Fitting a nanobody to a Sphingomonas tlde1 domain protein

An exposed hydrophobic side chain is worth covering, but an exposed backbone or polar group loses its water when covered and needs a partner in return. This site, where strands lie beside a helix, mixes leucines with polar and charged residues, so a binder has to accommodate both. The target is a tlde1 domain-containing protein from an unclassified Sphingomonas, and the binder is a nanobody.

Target sequence: MLLIQYYRRSGGLFLQQSDAKLPLGRGYSGTGSGRNNPDLSGVRNVGPIPSGRWLMRADVAASARFAKPVIGLEPLAGTATFGRSGFLVHGDNAAGDASRGCIVLSRGLRQVLSGLIAEGHDVLTVV

Starting nanobody: EVQLVESGGGVVQPGGSLRLSCVASRIISPYSFIAWYRQTPGNQRDWLATIFGGDPERYADSVKGRFTVSRDNAKNTVYLQMNSLRPEDTALYYCRDLLSKYWGQGTLVTVSS

Predicted complex (target, then binder):
């Protein structure tokens, strides 16, 4: 079983298989006091993406403000969203403050996720 | 599907060096993600190093400064240069592409006096 995991506190992105764990890289989610702070995942426009299972959707038609690829995130059953919506995986800005809850990853990591989605691995577990 | 074959293992004394090779049937994308792991009997495979065309190479703390991963795209080969080897580096070494579903046979490194 292959699991794609994003850890809110560290920003770490991992690929977990039954007998190996592969660190893919790091990103961030949330802003200000909410940046990488799981305690604030319930706070709209501040905290990181809520924990749970999320369906990754490749090549979403996001606004022109985000360089491709942009990956949509839809909560799966049992994922508490606290009324928050519109989560993406997208690129950073020059200031390093591009998130109000979306996961910010490098272009290379977003391309890796797109490749995983294309191979049928489209569930992201946020921890 | 990319097939990866490990080679270059052997017996060396502590403090010695070895270079392992990971030969791919093809490395087509500059974004190919290749990682090295090792395994001792009865334990999980431990991640060691990653080479990935979009980002700098990464290393586990246990091997930083001693191991270097590199790539020769013309030969479809990724290398693991292992320096200052210690007895605890004795293991079966594997390389793996991100999308591979199977492990190869590995290449055995034995560090003993």
């Amino acid at each position: 079983m292959l699991l794609i995991q994003y850890y809110r506190r560290s920003g770490g992105l991992f690929l977990q298989q039954s007998d190996a764990k592969l660190p893919l890289g790091r990103g961030y989610s949330g802003t200000g006091s909410g940046r990488n702070n799981p305690d604030l995942s319930g706070v709209r426009n501040v905290g990181p993406i809520p924990s749970g299972r999320w369906l990754m959707r490749a090549d979403v038609a996001a606004s022109a403000r985000f360089a491709k690829p942009v990956i949509g995130l839809e909560p799966l059953a049992g994922t508490a969203t606290f009324g928050r919506s519109g989560f993406l995986v997208h690129g950073d800005n020059a200031a390093g403050d591009a998130s109000r809850g979306c996961i910010v990853l490098s272009r290379g990591l977003r391309q890796v996720l797109s490749g995983l989605i294309a191979e049928g691995h489209d569930v992201l577990t946020v921890v | 599907e990319v097939q990866l074959v490990e080679s270059g293992g052997g017996v060396v004394q502590p403090g010695g060096s070895l270079r392992l090779s990971c030969v791919a049937s093809r490395i087509i994308s500059p974004y190919s993600f290749i990682a090295w792991y090792r395994q001792t009997p009865g334990n999980q495979r431990d991640w060691l190093a990653t080479i990935f065309g979009g980002d700098p190479e990464r290393y586990a703390d246990s091997v930083k400064g001693r191991f270097t991963v590199s790539r020769d795209n013309a030969k479809n080969t990724v290398y693991l240069q292992m320096n200052s080897l210690r007895p605890e580096d004795t293991a079966l070494y594997y390389c793996r592409d991100l999308l591979s579903k199977y492990w190869g046979q590995g290449t055995l490194v034995t560090v003993s006096s």

All structures and binding effects here are computed estimates, and it would take experiments to confirm them. Numbering runs sequentially along each chain and follows no antibody scheme. Each trial mutates the incumbent, the best design so far. That is initially the starting nanobody, which has no reliable predicted pose.

Trial 1. Problem: What do T50S and R58E do in the binder's CDR2? One removes a methyl group and the other reverses a charge, at positions with no known contacts. Solution: The variant ranks worse, and the starting design stays. The pose remains uncertain, so contacts cannot explain the drop.

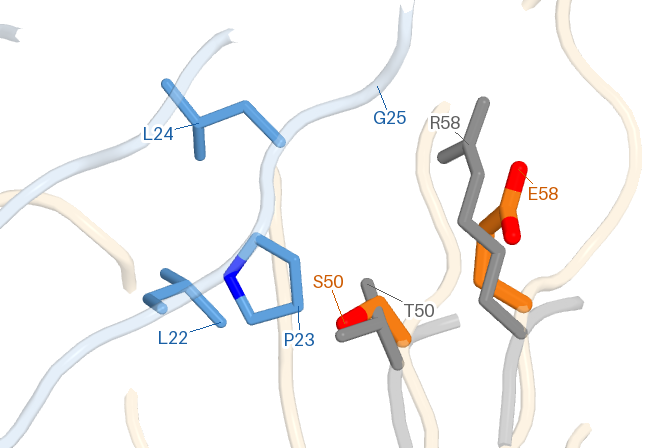
T50S and R58E with target Leu22, Pro23, Leu24 and Gly25; old side chains are gray, new ones orange and target residues blue. Here and below, any dashes link polar atoms that lie close in one sampled model; the text follows the consensus of the predictions, so the two can differ.

Trial 2. Problem: How do F33L in CDR1 and L98I in CDR3 fare? Neither old residue has an assignable partner. Solution: The ranking is about level, and the incumbent holds. Both positions stay hydrophobic, and no dependable pose emerges.

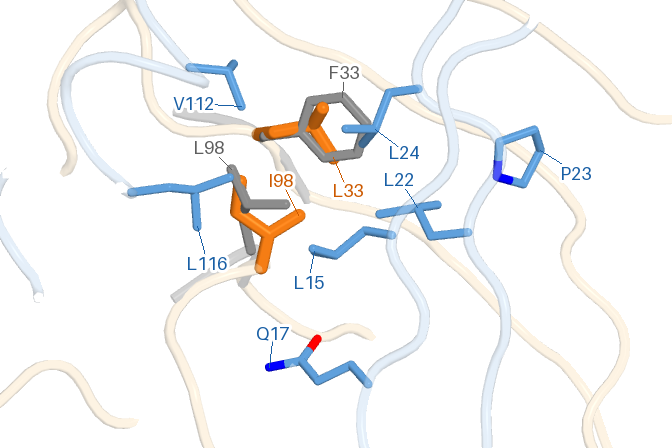
L98I and F33L with target Leu15, Leu22, Leu24 and Val112.

Trial 3. Problem: What about F33V with D55Y, which removes a ring from CDR1 and puts one in place of a CDR2 acid? The old contacts are again unknown. Solution: This pair ranks worse and is dropped. With the binder's placement unresolved, neither mutation can be singled out.

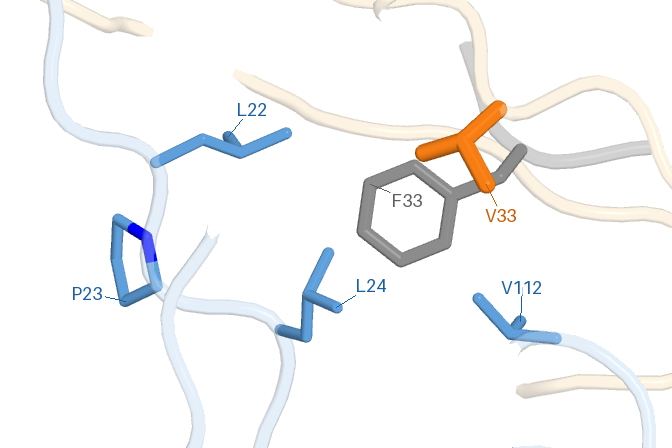
F33V with target Leu22, Pro23, Leu24 and Val112.

Trial 4. Problem: Does D55Y behave differently alongside L98I, in the same unplaced incumbent? Solution: It too ranks worse, with no trustworthy pose. Tyr55 appears in both this loss and the previous one, which casts suspicion on it, though it is never tested alone.

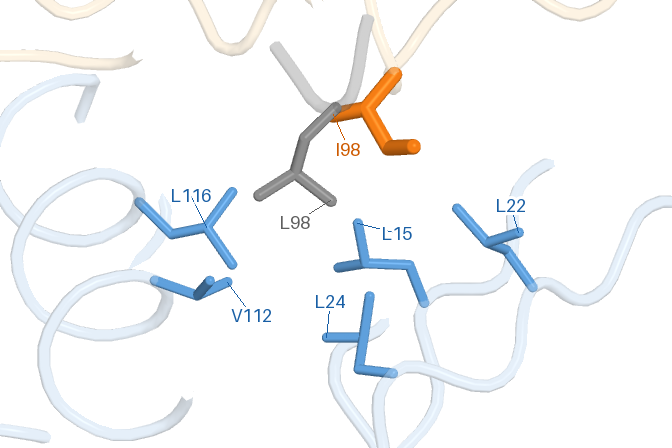
L98I with target Leu15, Leu22, Leu24, Val112 and Leu116.

Trial 5. Problem: What follows from T50E, adding a charge to CDR2, and L99I, moving a branch point in CDR3? Neither position has established contacts. Solution: The design ranks worse and is set aside. Its pose is too uncertain to suggest why.

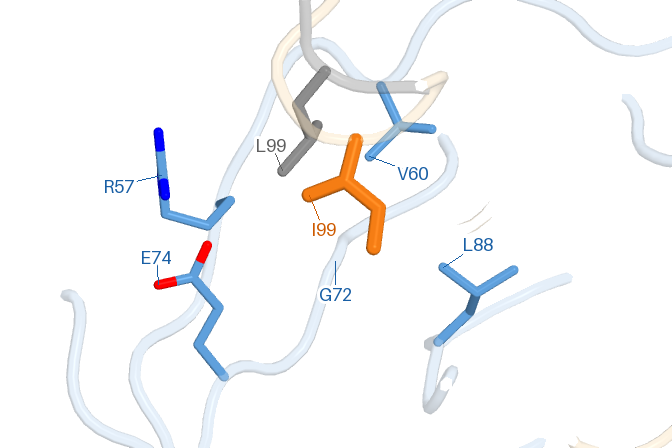
L99I with target Arg57, Val60, Glu74 and Leu88, the old binder laid onto the new pose.

Trial 6. Problem: How do Y31L and R58M compare, replacing a phenol and a positive charge of unknown role with nonpolar chains? Solution: They rank worse than the incumbent. Added hydrophobicity at these positions does not settle the pose.

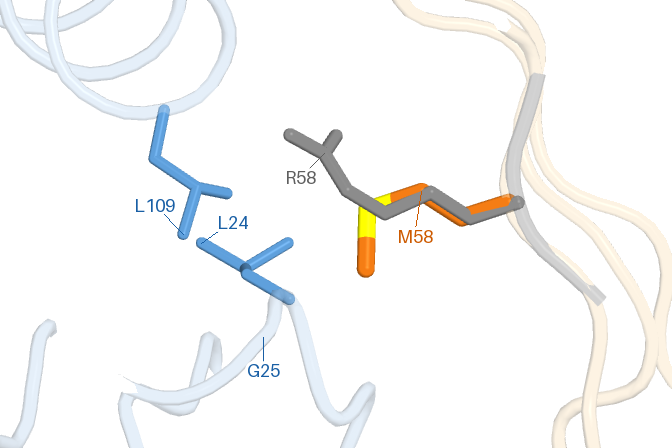
R58M with target Leu24, Gly25 and Leu109, the old binder laid onto the new pose.

Trial 7. Problem: What happens when F33V joins L99D, which puts an acid in CDR3? The old side chains still have no defined partners. Solution: The result ranks worse, and the starting design remains. No credible interface is available to interpret.

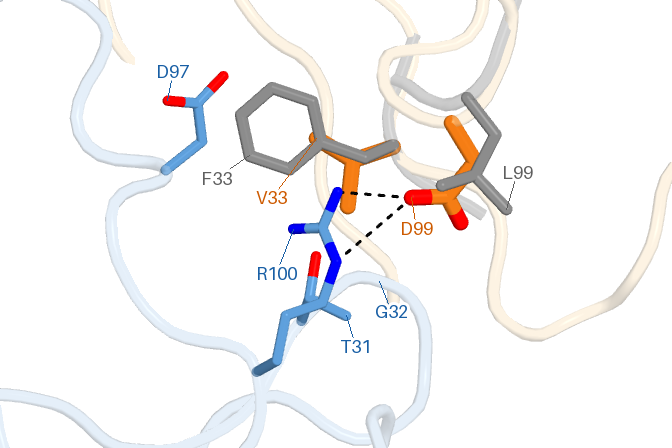
L99D and F33V with target Thr31, Gly32, Asp97 and Arg100, the old binder laid onto the new pose.

Trial 8. Problem: What does a small amide in place of Phe33 do, with F33N accompanying L98I? Neither old residue has known contacts. Solution: The variant ranks far better and becomes the incumbent, with a credible pose. Binder Asn33 grazes target Val112, while binder Ile98 packs against target Leu22. Trial 2 differs only in having Leu33, so asparagine makes the difference in this background. Its contact is so light that the benefit may lie in loop shape or in leaving room for the target.

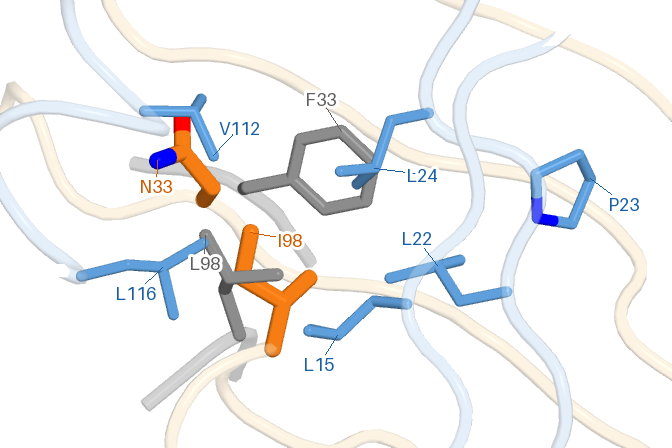
L98I and F33N with target Leu15, Leu22, Leu24 and Val112.

Trial 9. Problem: How does the incumbent respond to P56F and L99Q? Binder Pro56 has no consistent contact, and binder Leu99 rests on target Leu116. Solution: The pair ranks far worse and is discarded. The pose becomes unreliable. Glutamine may be a poor neighbor for leucine, or removing proline may loosen CDR2.

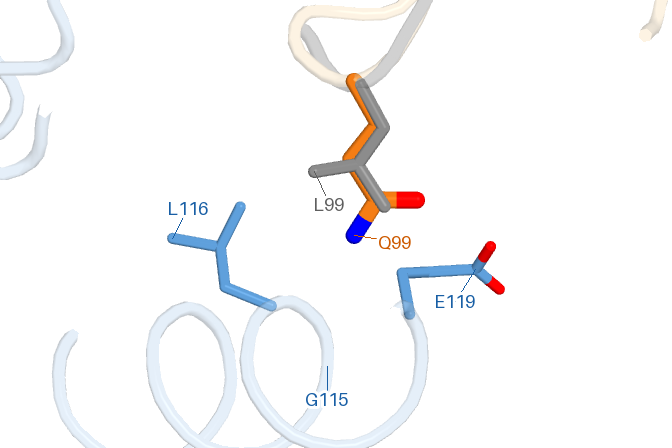
L99Q with target Gly115, Leu116 and Glu119, the variant laid onto the earlier design's pose.

Trial 10. Problem: What comes of N33L with the charge reversal K101D? Binder Asn33 only brushes target Val112, and binder Lys101 has no regular partner. Solution: This ranks far worse, leaving the incumbent in place. The pose is no longer dependable. That fits trial 2, where Leu33 also lacks one, although Asp101 may contribute.

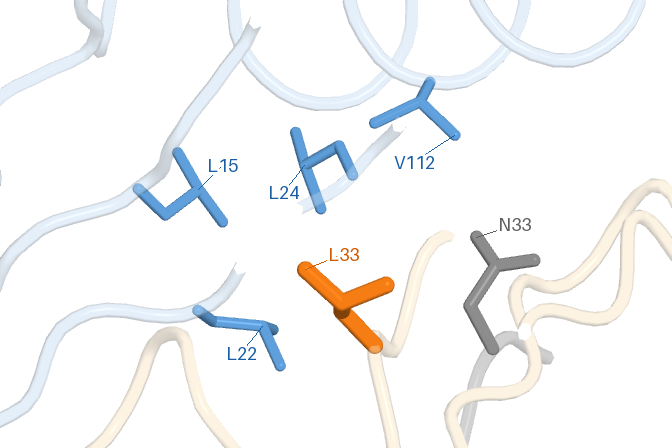
N33L with target Leu15, Leu22, Leu24 and Val112.

Trial 11. Problem: How does K101D fare with I98F? Binder Ile98 lies against target Leu22, while Lys101 makes no lasting contact. Solution: The variant ranks far worse and is not kept. No clear pose survives. The ring may be too bulky, but the charge reversal is shared with the previous loss and could be responsible.

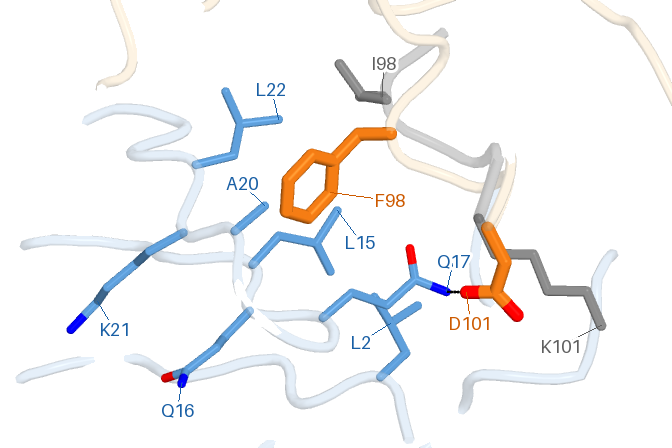
I98F and K101D with target Leu15, Gln17, Ala20 and Leu22.

Trial 12. Problem: What do N33M and the reversion I98L change? The old residues touch target Val112 lightly and target Leu22 more fully, respectively. Solution: They rank far worse, and the incumbent stands. The pose is again uncertain. This is the starting sequence with Met33, suggesting that methionine suits that position no better than the other large nonpolar residues.

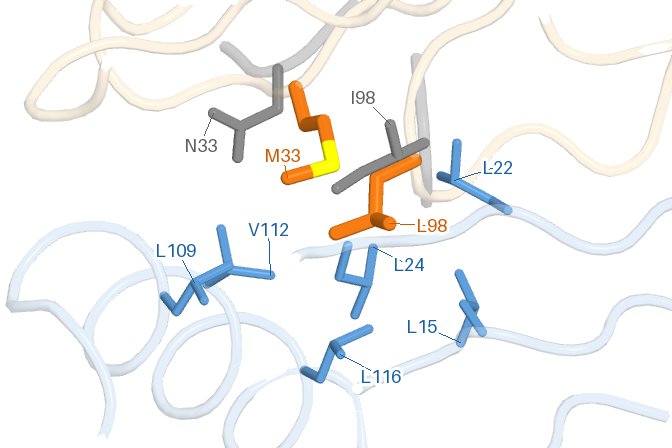
I98L and N33M with target Leu15, Leu22, Leu24 and Val112.

Trial 13. Problem: What is the effect of F52V and L99H? Binder Phe52 covers target Leu24 and Val112, and binder Leu99 meets target Leu116. Solution: The design ranks far worse and is dropped. It cannot be placed with confidence. Both mutations alter hydrophobic contacts, so either could be the cause.

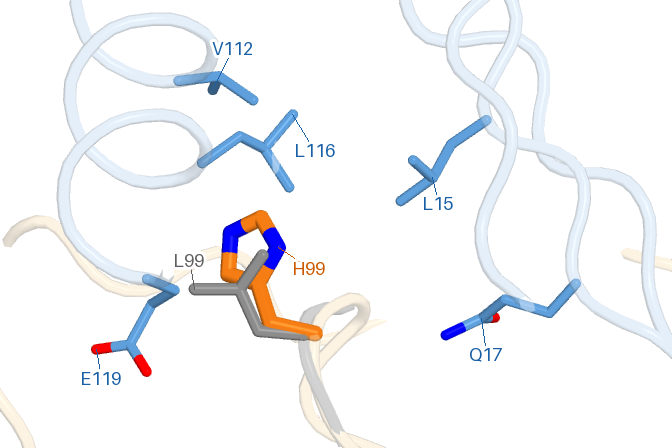
L99H with target Leu15, Val112, Leu116 and Glu119, the variant laid onto the earlier design's pose.

Trial 14. Problem: And F52V with R58I? Binder Phe52 sits on target Leu24 and Val112, while binder Arg58 skims target Leu24, Gly25 and Leu109. Solution: This pair ranks better and is carried forward. Val52 packs against target Gly108 and Leu109, Ile58 against target Pro23 and Leu24, and binder Thr50 gains a hydrogen bond to the Pro23 backbone. Binder Arg45 loses its salt bridge to target Asp19, and binder Trp47 and Asp55 leave target Leu22 and Gly108, respectively. Isoleucine probably suits this nonpolar patch better than arginine. Since Val52 is tolerated here, His99 looks the likelier problem in trial 13.

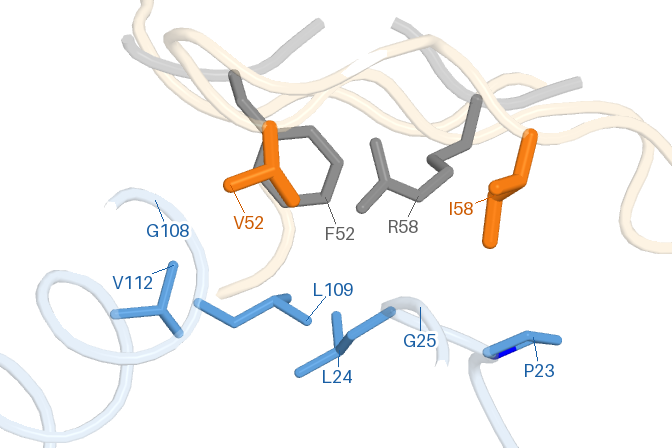
F52V and R58I with target Pro23, Leu24, Gly108 and Leu109.

Trial 15. Problem: How does I98L do when paired with N33T? Binder Ile98 now contacts target Leu22, Leu24 and Val112, and Asn33 still grazes Val112. Solution: The variant ranks better and takes over. Thr33 lightly touches target Leu24 and Val112. Leu98 packs on target Leu15 and Leu116, and its backbone hydrogen-bonds to target Gln17. Binder Tyr37 and Thr50 gain packing on target Ala20 and Leu22, respectively, and binder Arg96 forms a salt bridge with target Asp19, while Leu99 leaves Leu116. A small polar residue at 33 may let CDR3 settle along the strands, though the two mutations share the credit.

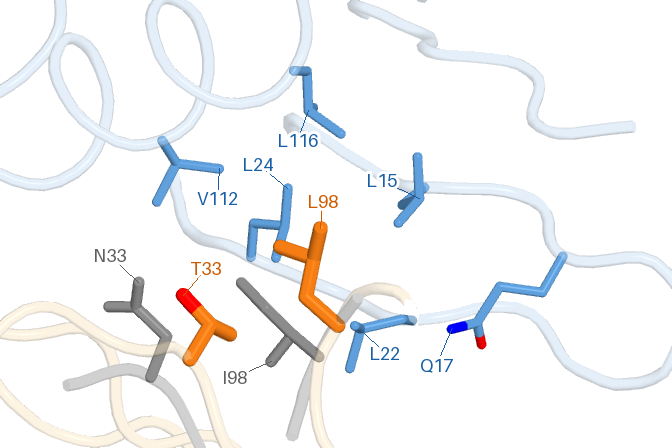
I98L and N33T with target Leu15, Gln17, Leu24, Val112 and Leu116.

Trial 16. Problem: What results from shortening two side chains with Y31S and R96N? Binder Tyr31 just reaches target Gln111, and binder Arg96 has a hydrogen bond to target Gln17 and the Asp19 salt bridge. Solution: The design ranks better and becomes the incumbent. Ser31 packs against Gln111, while Asn96 only brushes target Leu22. Binder Thr33 and Ala35 pack on target Leu24 and Leu22, respectively, and Tyr37 trades Ala20 for a hydrogen bond to the target's Lys21 backbone. Leu98 gives up its backbone bond and its Leu116 contact. Shorter side chains may allow a closer approach that outweighs the lost salt bridge.

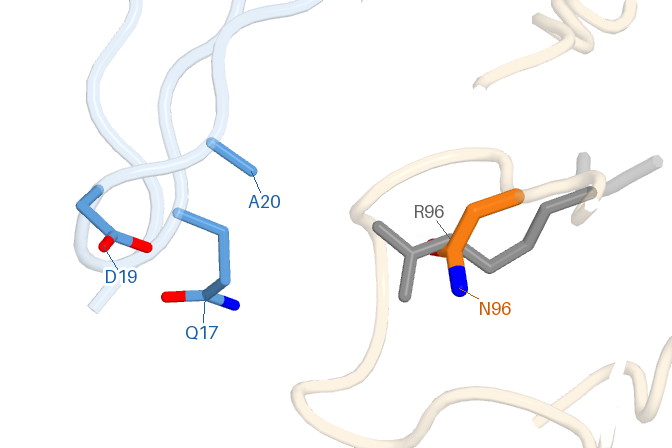
R96N with target Gln17, Asp19 and Ala20.

Trial 17. Problem: What do S31N and L98F do? Binder Ser31 rests on target Gln111, and binder Leu98 lies along target Leu15, Gln16, Gln17, Ala20, Lys21 and Leu22. Solution: The pair ranks far worse and is rejected. Asn31 only skims target Gln111 and Val112, and Phe98 keeps just Leu15 and Leu22. Binder Ala35, Tyr37 and Thr50 lose packing on target Leu22, Lys21 and Pro23, respectively. The larger residues probably push the surfaces apart. That would fit Phe98 in trial 11, but neither trial isolates it.

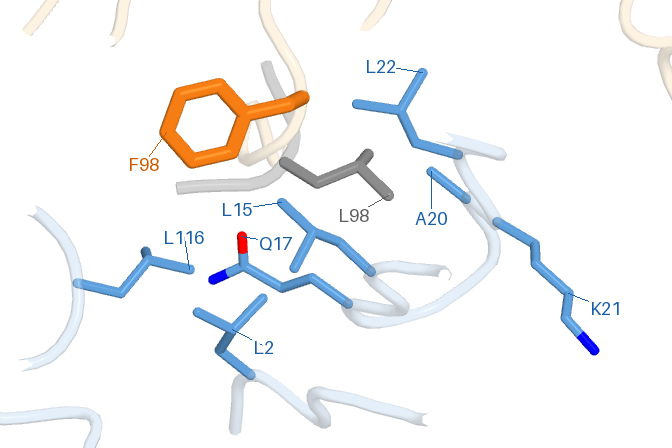
L98F with target Leu15, Gln17, Ala20, Lys21 and Leu22.

The best design overall comes from trial 16 and carries Y31S, F33T, F52V, R58I and R96N. It ranks far better than the start, and its predicted interface is confident.

Final nanobody: EVQLVESGGGVVQPGGSLRLSCVASRIISPSSTIAWYRQTPGNQRDWLATIVGGDPEIYADSVKGRFTVSRDNAKNTVYLQMNSLRPEDTALYYCNDLLSKYWGQGTLVTVSS

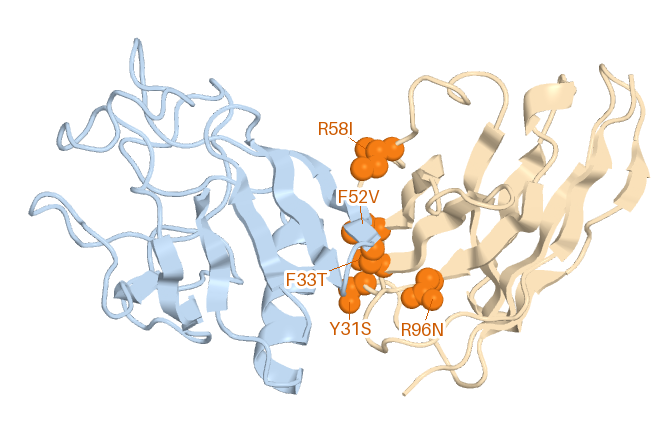
The final complex, with the target pale blue, the binder pale orange and side chains that differ from the start as orange spheres.

The predictions favor a binder that closely covers the target's strands from Leu15 to Leu24. Binder position 98 suits a branched aliphatic residue, with leucine making the broadest contact. Ile58 covers target Pro23 and Leu24, supported by binder Trp47 on Pro23, Ala35 on Leu22 and Trp103 on Ala20. Polar groups add definition: binder Tyr37 and Thr50 hydrogen-bond to the target backbone at Lys21 and Pro23, and binder Asp55 to target Ser106.

Around these contacts, the predictions favor compact side chains: threonine or asparagine at binder position 33, serine at 31 against target Gln111, valine at 52 and asparagine at 96. A salt bridge to target Asp19 appears dispensable. They disfavor large nonpolar residues at 33 and, less certainly because the mutations come in pairs, phenylalanine at 98, tyrosine at 55, aspartate at 101 and replacements for Thr50 or Leu99.